The starting design is a 121-residue nanobody directed at an (S)-ureidoglycine aminohydrolase cupin domain-containing protein. All structures and binding outcomes here are computed predictions, and none comes from an assay. Residues are numbered sequentially along each chain, not by an antibody scheme.

Target sequence: MSDRLIRFDKAAMEPETGAPDKAKVRSGRPTQKTWNFEDDGNGLFAGIWESSAGEWDVEYTEWEFFHILEGVSVLTEEGGEPVKLTAGDSFVIRPGFKGRWRVVEPTKKHYVVKV

Starting nanobody: QVQLQESGGGLVQAGGSLRLSCAASRSLSRILSMNWYRQPPGMQRELVATISSSGSTDYADSVKGRFTISRDRARNTVYLQMNSLKPEDTGVYYCNAATLFSPGSDYKDYWGQGTQVTVSS

Folding the sequences together gives this model.
Amino acid sequence: MSDRLIRFDKAAMEPETGAPDKAKVRSGRPTQKTWNFEDDGNGLFAGIWESSAGEWDVEYTEWEFFHILEGVSVLTEEGGEPVKLTAGDSFVIRPGFKGRWRVVEPTKKHYVVKV
Amino acid sequence: QVQLQESGGGLVQAGGSLRLSCAASRSLSRILSMNWYRQPPGMQRELVATISSSGSTDYADSVKGRFTISRDRARNTVYLQMNSLKPEDTGVYYCNAATLFSPGSDYKDYWGQGTQVTVSS
Repeated sequence: MSDRLIRFDKAAMEPETGAPDKAKVRSGRPTQKTWNFEDDGNGLFAGIWESSAGEWDVEYTEWEFFHILEGVSVLTEEGGEPVKLTAGDSFVIRPGFKGRWRVVEPTKKHYVVKV
Repeated sequence: QVQLQESGGGLVQAGGSLRLSCAASRSLSRILSMNWYRQPPGMQRELVATISSSGSTDYADSVKGRFTISRDRARNTVYLQMNSLKPEDTGVYYCNAATLFSPGSDYKDYWGQGTQVTVSS
């Protein structure tokens, strides 16, 4: 396999599992899995993320592109209106975003993150 | 389960040198920084040196010019070269890895068990 072309193959790696920091959880018991396929050694990451239902606070210091593969989530910036996220939706979150991520139906996404 | 393991500590006379190593039990993904902390006797743990994912380094004022942090990505190992050691450098030295665990800056820290460094006058 070429190290310049990387397939996102979940079956080829074990996910990192966990949950949001307990102090940030507003409701539910969200559990998460991440398969990270890209790491350029300079803060660029890309992969697949999944979460079960729950709601937690987020505060972004990183840049993130994401594309929703499955499920229903709602993303709400402080002082702003809720934004529904469903399969096929794509977004960029820029550093400084502070708000909440609520998973209504188990959600899966592709992500690209730059720190 | 990732475990960090420090080595290279020991007893050394003032003015001497030690090289600490910290190895991860397996590769860590989404590493933001690798760090060395120390806990002097009867004091709180303090940051000594950091190396970012890009290779940028930073140091506590008390060790600048004497200590050097470096990273070997191939061996999943971070080093702390400690030169011109002083009795006040005595303490337990801990390795730390900060990783991006969940979107929204939900970081996860991994800690080693520590290695004793004792600098005699």

In the nanobody's CDR1, Arg30 forms a salt bridge with target Glu16, and Leu32 rests on target Phe45 and Val115. Ser54 in CDR2 and framework Arg73 meet the target loop at Gly41 and Asn42. In CDR3, Phe101 lies along target Glu16 to Ala19, Pro103 sits against target Trp49, and Ser105 hydrogen-bonds to target Glu59, Thr61 and Glu62.

## Mutant 1

With serine 53 to tyrosine and serine 102 to glycine, predicted binding improves. In CDR2, Ser53 only grazes the target, whereas the tyrosine ring reaches across target Asn42, Gly43 and Val115. In CDR3, Gly102 gives up a hydrogen bond to target Gln32. The added packing plausibly outweighs that loss, though neither mutation is tested alone. This mutant becomes the running best.

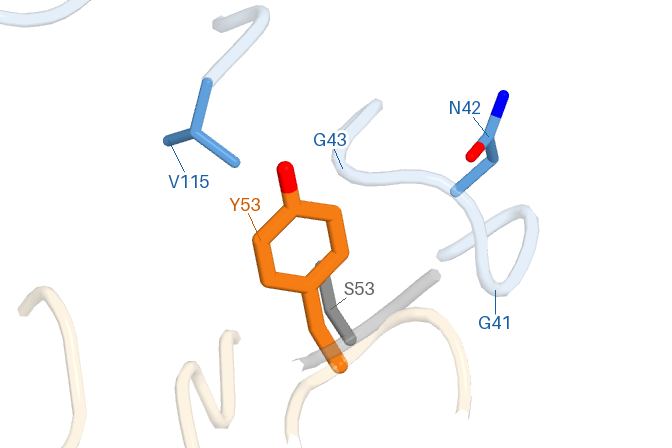
Serine 53 to tyrosine near target Asn42, Gly43 and Val115, with the old side chain gray, the new one orange and target residues blue. The close-ups each come from a single predicted structure, whose polar contacts are dashed; a bond that most other predictions lack is treated as absent in the text.

## Mutant 2

The serine 29 to tyrosine, proline 103 to threonine mutant is expected to bind more avidly than the running best. Tyr29 trades a side-chain hydrogen bond to target Glu16 for broad packing on target Met13, Pro15, Glu16 and Thr34 to Asn36, plus a bond to the target's Glu14 backbone. Thr103 keeps proline's contact with target Trp49, adds target Trp101 and hydrogen-bonds to target Lys109. Binder Tyr110 also gains a bond to target Glu16. Both mutations carry forward.

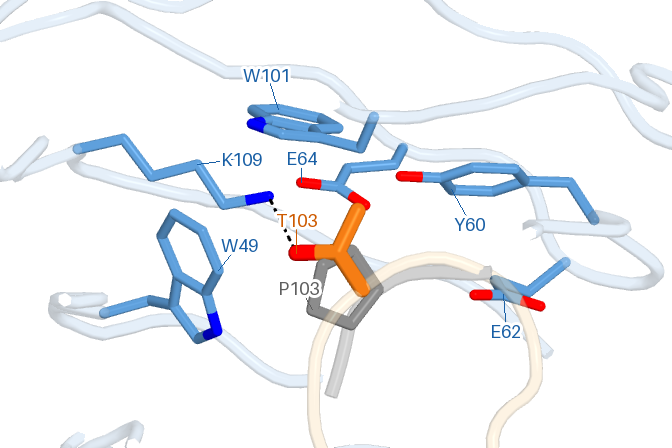
Proline 103 to threonine among target Trp49, Tyr60, Glu64, Trp101 and Lys109.

## Mutant 3

Isoleucine 31 to leucine with lysine 108 to arginine greatly weakens the predicted interaction. Either residue at CDR1 position 31 merely brushes target Phe45. In CDR3, Arg108 bonds to the target's Ala19 backbone, where lysine has no stable contact. Other contacts shift both ways, with binder Phe101 leaving target Ala19 and binder Arg26 pairing with target Glu16, but they do not explain so large a drop. The running best stands.

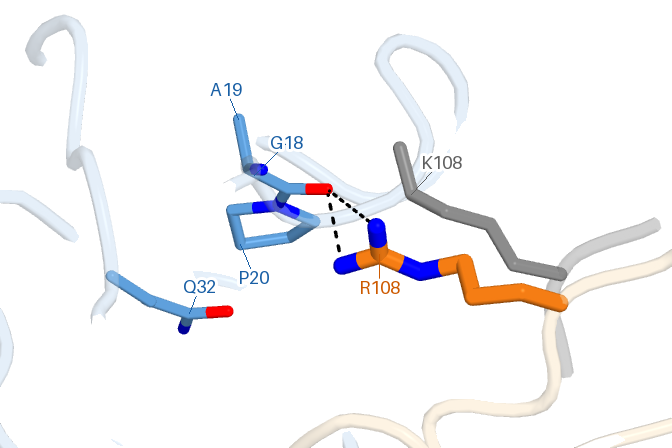
Lysine 108 to arginine near target Gly18, Ala19, Pro20 and Gln32.

## Mutant 4

Combining methionine 34 to serine with lysine 108 to arginine hurts predicted binding. Arg108 again reaches the target's Ala19 backbone, and binder Tyr29 loses target Trp35. Neither residue at binder position 34 holds a contact with the target, so any effect there is probably indirect, perhaps through poorer support for CDR1. This pair is dropped.

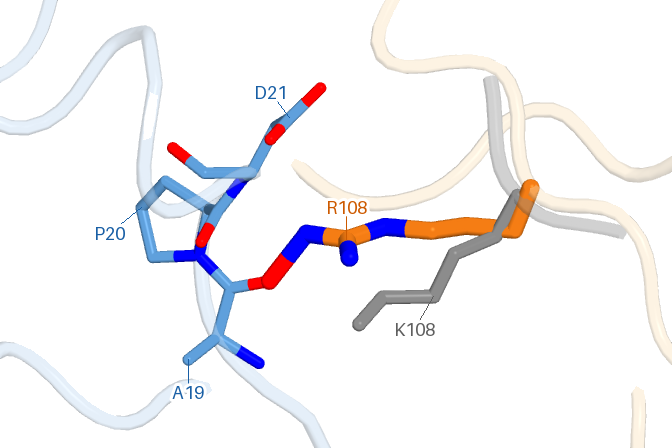
Lysine 108 to arginine beside target Ala19, Pro20 and Asp21.

## Mutant 5

Leucine 28 to isoleucine with lysine 108 to arginine renders the binder more potent in the prediction. Position 28 in CDR1 only skims target Glu16 before and after. Arg108 makes the same backbone bond, and binder Leu32 regains a contact with target Val115. Since Arg108 also appears in two weaker mutants, its partner mutations probably decide the direction, in ways the contacts leave unclear. This is the new running best.

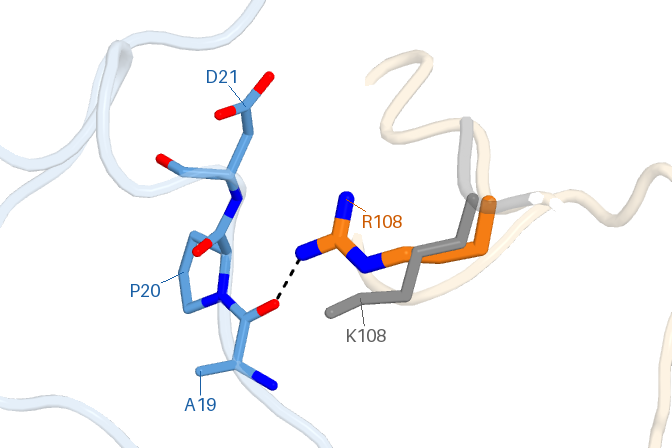
Lysine 108 to arginine with target Ala19, Pro20 and Asp21.

## Mutant 6

After leucine 32 to phenylalanine and arginine 108 to histidine, predicted binding falls sharply. The mutant has no reliable placement on the target, so its contacts cannot be read. A rigid ring may not fit where Leu32 meets target Phe45 and Val115, and histidine may be too short to reach the target backbone. Neither mutation is kept.

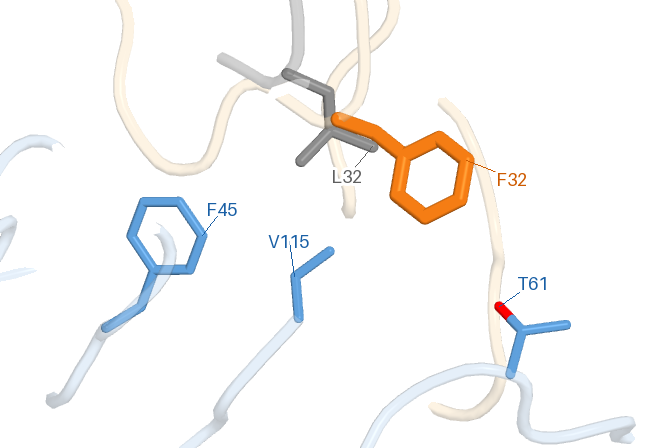
Leucine 32 to phenylalanine near target Phe45, Thr61 and Val115.

## Mutant 7

The tyrosine 53 to arginine, glycine 102 to threonine mutant is expected to bind far less avidly than the running best. Arg53 finds a salt bridge with target Asp39 and touches target Gly41, but abandons the tyrosine's patch. Thr102 adds no firm contact, and binder Thr103 loses a hydrogen bond to target Tyr60. An exposed salt bridge may be poor payment for aromatic packing. The running best is unchanged.

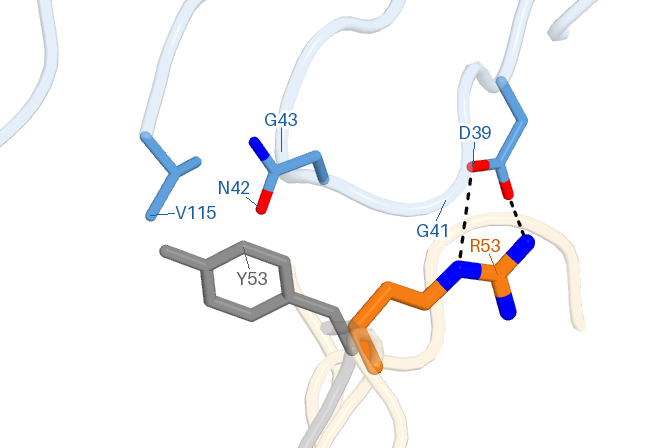
Tyrosine 53 to arginine near target Asp39, Gly41, Asn42 and Val115.

## Mutant 8

Tyrosine 29 to arginine with leucine 32 to tryptophan greatly weakens the modelled interaction. Of the tyrosine's broad footprint, Arg29 retains only packing on target Glu16. Trp32 moves from target Phe45 to Gly43, and binder Tyr53 loses target Val115, which suggests that the bulky indole crowds its neighbor. Both mutations are discarded.

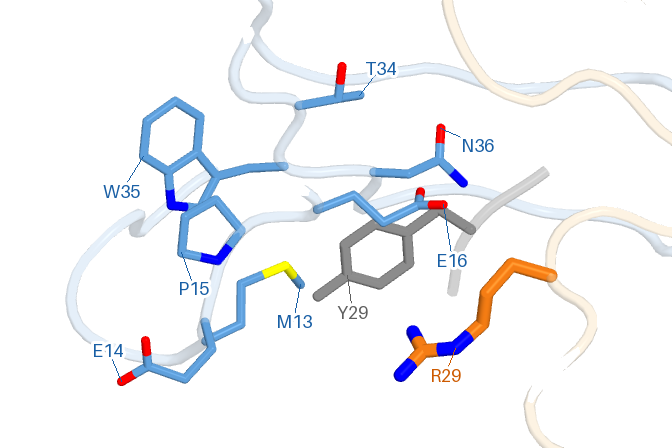
Tyrosine 29 to arginine against target Met13 to Glu16 and Thr34 to Asn36.

## Mutant 9

Pairing threonine 103 to tyrosine with tyrosine 110 to proline badly hurts predicted binding, and no dependable pose emerges. In the running best, Thr103 sits against the target's Trp49 and Trp101 and hydrogen-bonds to its Tyr60, Glu64 and Lys109, a pocket that tyrosine may overfill. Proline cannot replace the bond from Tyr110 to target Glu16 and may distort the base of CDR3. The running best stays.

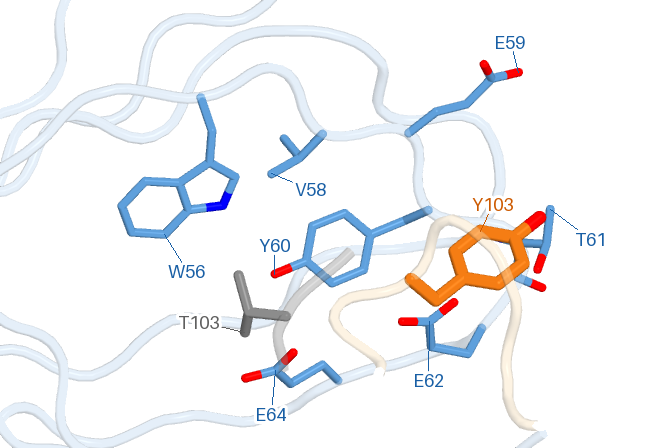
Threonine 103 to tyrosine, laid onto the earlier design's pose, near target Trp56, Tyr60 and Glu64.

## Mutant 10

Phenylalanine 101 to isoleucine with tyrosine 110 to leucine renders the binder much less potent in the prediction. Phe101 covers target Glu16 to Ala19 and Gln32, and Tyr110 bonds to target Glu16, but neither replacement holds any contact. Binder Tyr29 also loses part of its footprint. A flat ring probably suits the exposed backbone around target Gly18 better than a branched chain does. The pair is set aside.

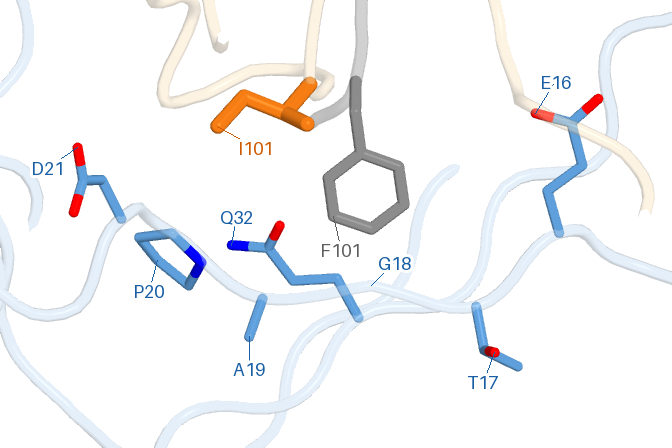
Phenylalanine 101 to isoleucine beside target Glu16 to Asp21 and Gln32.

## Mutant 11

With serine 27 to asparagine and serine 54 to asparagine, predicted binding improves. In CDR1, Ser27 hardly meets the target, while the longer Asn27 packs on target Glu14 and hydrogen-bonds to the target's Pro15 backbone. Position 54 stays at the fringe of target Gly41 and Asn42. The contacts point toward Asn27, although it is not tested alone. Both mutations join the running best.

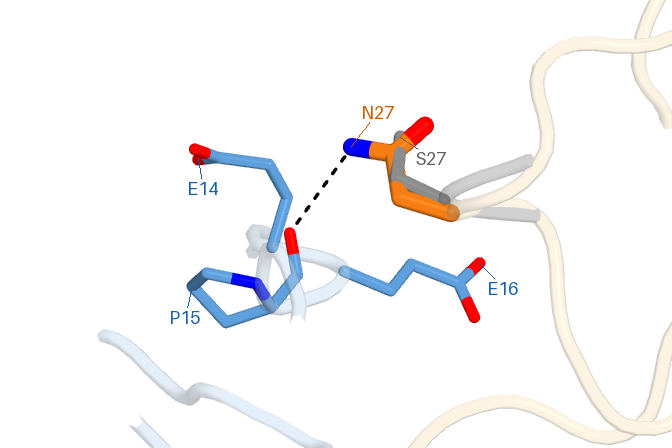
Serine 27 to asparagine next to target Glu14, Pro15 and Glu16.

## Mutant 12

The leucine 32 to methionine, glycine 102 to alanine mutant is expected to bind far less avidly than the running best. It cannot be placed on the target with confidence. Flexible methionine may fit target Phe45 and Val115 less snugly, and even a methyl at position 102 could restrict the CDR3 turn, but both ideas are conjecture. Neither mutation carries forward.

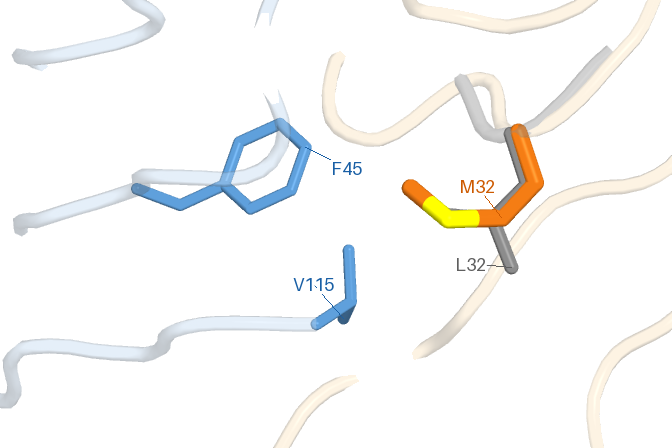
Leucine 32 to methionine beside target Phe45 and Val115.

## Mutant 13

Tyrosine 29 to isoleucine with threonine 103 to valine greatly weakens the predicted interaction. Ile29 keeps target Glu16, Thr34 and Asn36 but misses target Met13 to Pro15, and binder Asn27 comes away too. Valine matches threonine's shape and still packs among the target tryptophans, yet without a hydroxyl it loses the bonds to target Tyr60, Glu64 and Lys109. Shape alone appears insufficient here. The running best holds.

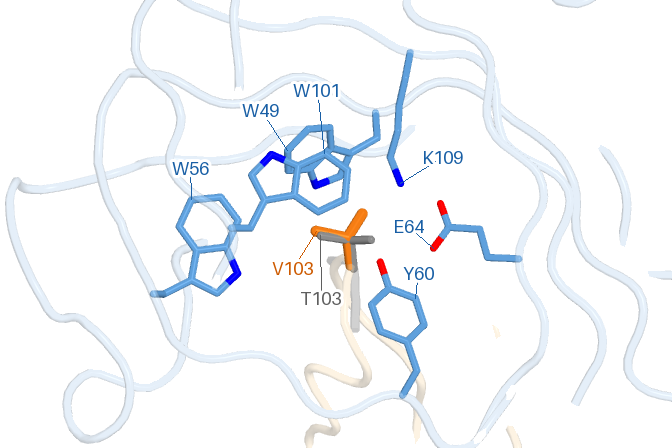
Threonine 103 to valine among target Trp49, Trp56, Tyr60, Glu64, Trp101 and Lys109.

## Mutant 14

Combining tyrosine 29 to asparagine with glycine 104 to serine badly hurts predicted binding. Asn29 bonds to the target's Thr34 backbone but also falls short of target Met13 to Pro15, and binder Asn27 again detaches. Ser104 packs on target Val58 and Tyr60 but forfeits glycine's backbone bonds to target Glu59 and Tyr60, perhaps because a side chain prevents so close an approach. The mutant is dropped.

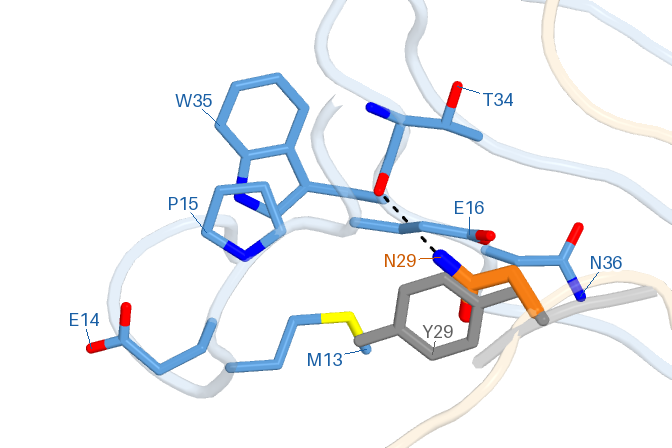
Tyrosine 29 to asparagine near target Met13 to Glu16 and Thr34 to Asn36.

## Mutant 15

Arginine 30 to glutamate with arginine 108 to lysine renders the binder much less potent in the prediction, with no trustworthy pose. In the running best, Arg30 lies on target Asn36, Phe45 and Tyr111, and Arg108 bonds to the target's Thr17 backbone. Earlier designs dock with Lys108, so suspicion falls on Glu30, which would put negative charge near target Glu16 and Asp39. Both arginines stay.

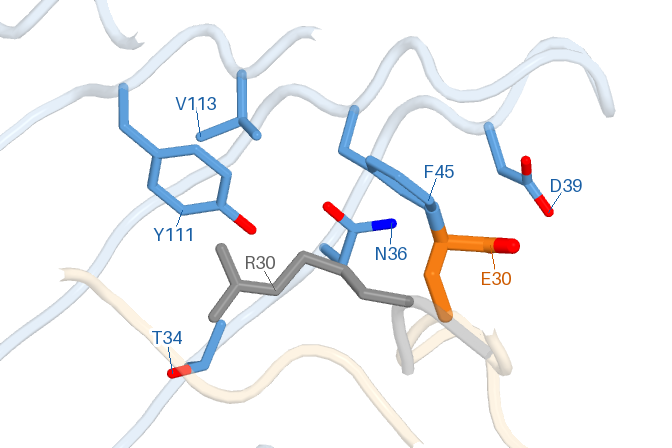
Arginine 30 to glutamate near target Asn36, Asp39, Phe45 and Tyr111.

## Mutant 16

After arginine 30 to leucine and tyrosine 110 to phenylalanine, predicted binding drops steeply. Leu30 keeps target Asn36 and Phe45 but does not reach target Tyr111. Phe110 lacks the hydroxyl that bonds to target Glu16. Binder Asn27 and Tyr29 both lose target Pro15, suggesting that this edge of the interface loosens. The running best remains.

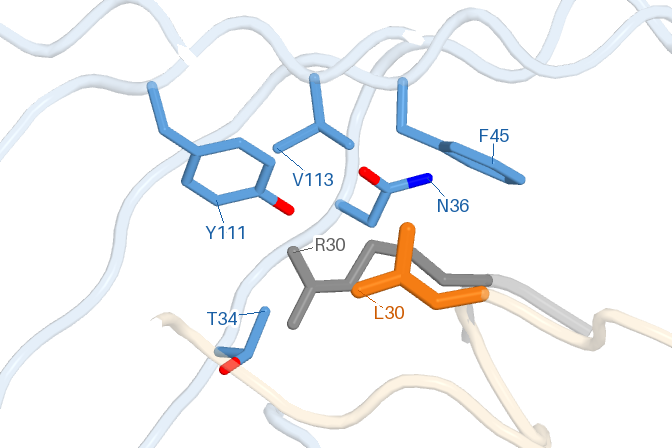
Arginine 30 to leucine near target Asn36, Phe45 and Tyr111.

## Mutant 17

The glycine 102 to serine, threonine 103 to leucine mutant is expected to bind less avidly than the running best. Ser102 restores the original hydrogen bond to target Gln32. Leu103 packs on target Trp49 and Lys109 but gives up target Trp101 and all of threonine's hydrogen bonds. As with valine, a nonpolar side chain seems to leave the pocket's polar groups unsatisfied. Neither mutation is retained.

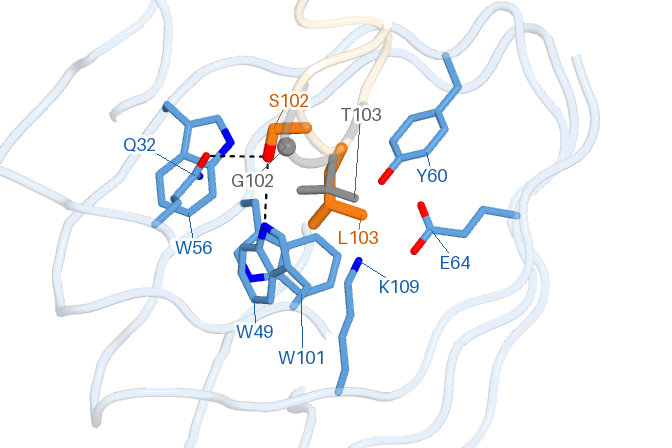
Threonine 103 to leucine and glycine 102 to serine near target Gln32, Trp49, Trp101 and Lys109.

## Mutant 18

Threonine 103 to arginine with serine 105 to asparagine weakens the predicted interaction. Arg103 packs against the pocket's aromatic residues and forms a salt bridge with target Glu64, but it sits close to the like-charged target Lys109. Asn105 keeps bonds to target Glu59 and Thr61 and adds one to target Lys24, while losing those to target Glu62. Repulsion and the disturbed network may outweigh the gains. The pair is not adopted.

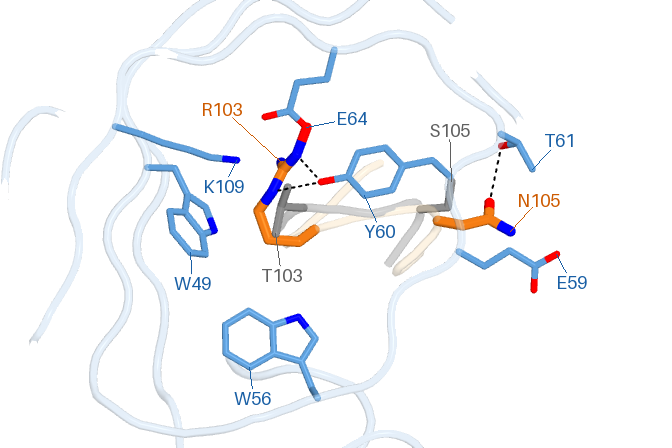
Threonine 103 to arginine and serine 105 to asparagine near target Glu59, Thr61, Glu64 and Lys109.

## Mutant 19

Pairing tyrosine 53 to lysine with leucine 100 to valine badly hurts predicted binding. Lys53 still lies on target Asn42 and Gly43 but, like arginine, misses target Val115. In CDR3, the shorter Val100 loses leucine's packing on target Glu62. Binder Asn27 also detaches, so the damage appears to spread beyond the mutated sites. The running best is kept.

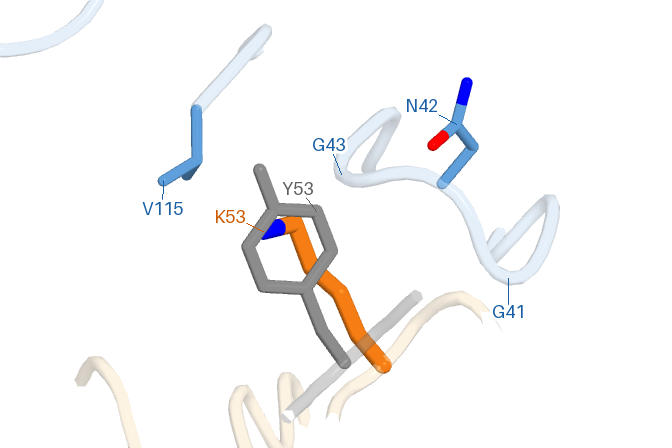
Tyrosine 53 to lysine beside target Gly41, Asn42, Gly43 and Val115.

## The overall best

Mutant 11 is the best design, with a confidently modelled interface and much stronger predicted binding than the start. It carries Asn27, Ile28, Tyr29, Tyr53, Asn54, Gly102, Thr103 and Arg108.

Final nanobody: QVQLQESGGGLVQAGGSLRLSCAASRNIYRILSMNWYRQPPGMQRELVATISYNGSTDYADSVKGRFTISRDRARNTVYLQMNSLKPEDTGVYYCNAATLFGTGSDYRDYWGQGTQVTVSS

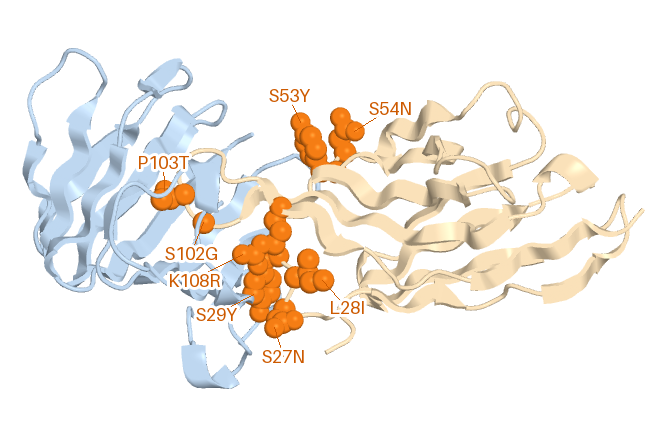
The whole final complex, with the target pale blue, the binder pale orange and side chains that differ from the start as orange spheres.

## What the target wants

Because mutations come in pairs, preferences at single positions are inferences. The predictions favor aromatic rings on three target surfaces: binder Tyr29 across target Met13 to Glu16, Thr34 and Asn36, binder Tyr53 on target Asn42, Gly43 and Val115, and binder Phe101 along target Glu16 to Ala19. Around target Phe45, they favor a long arginine at binder position 30 and a compact leucine at 32.

In the target pocket lined by Trp49, Trp101, Tyr60, Glu64 and Lys109, the predictions favor a small side chain that both packs and hydrogen-bonds, as binder Thr103 does. Flanking glycines at 102 and 104, with Ser105, appear to let CDR3 lie close to target Glu59 to Glu62. At the rim, binder Asn27 and Arg108 bond to target backbone, and binder Tyr110 offers its hydroxyl to target Glu16.

The predictions disfavor mutants that swap the rings for charged or smaller side chains, put an acid at binder position 30, enlarge 32, give side chains to the glycines, or make 103 bulky or purely nonpolar. Even conservative changes at binder positions with little target contact, such as 31, deserve caution.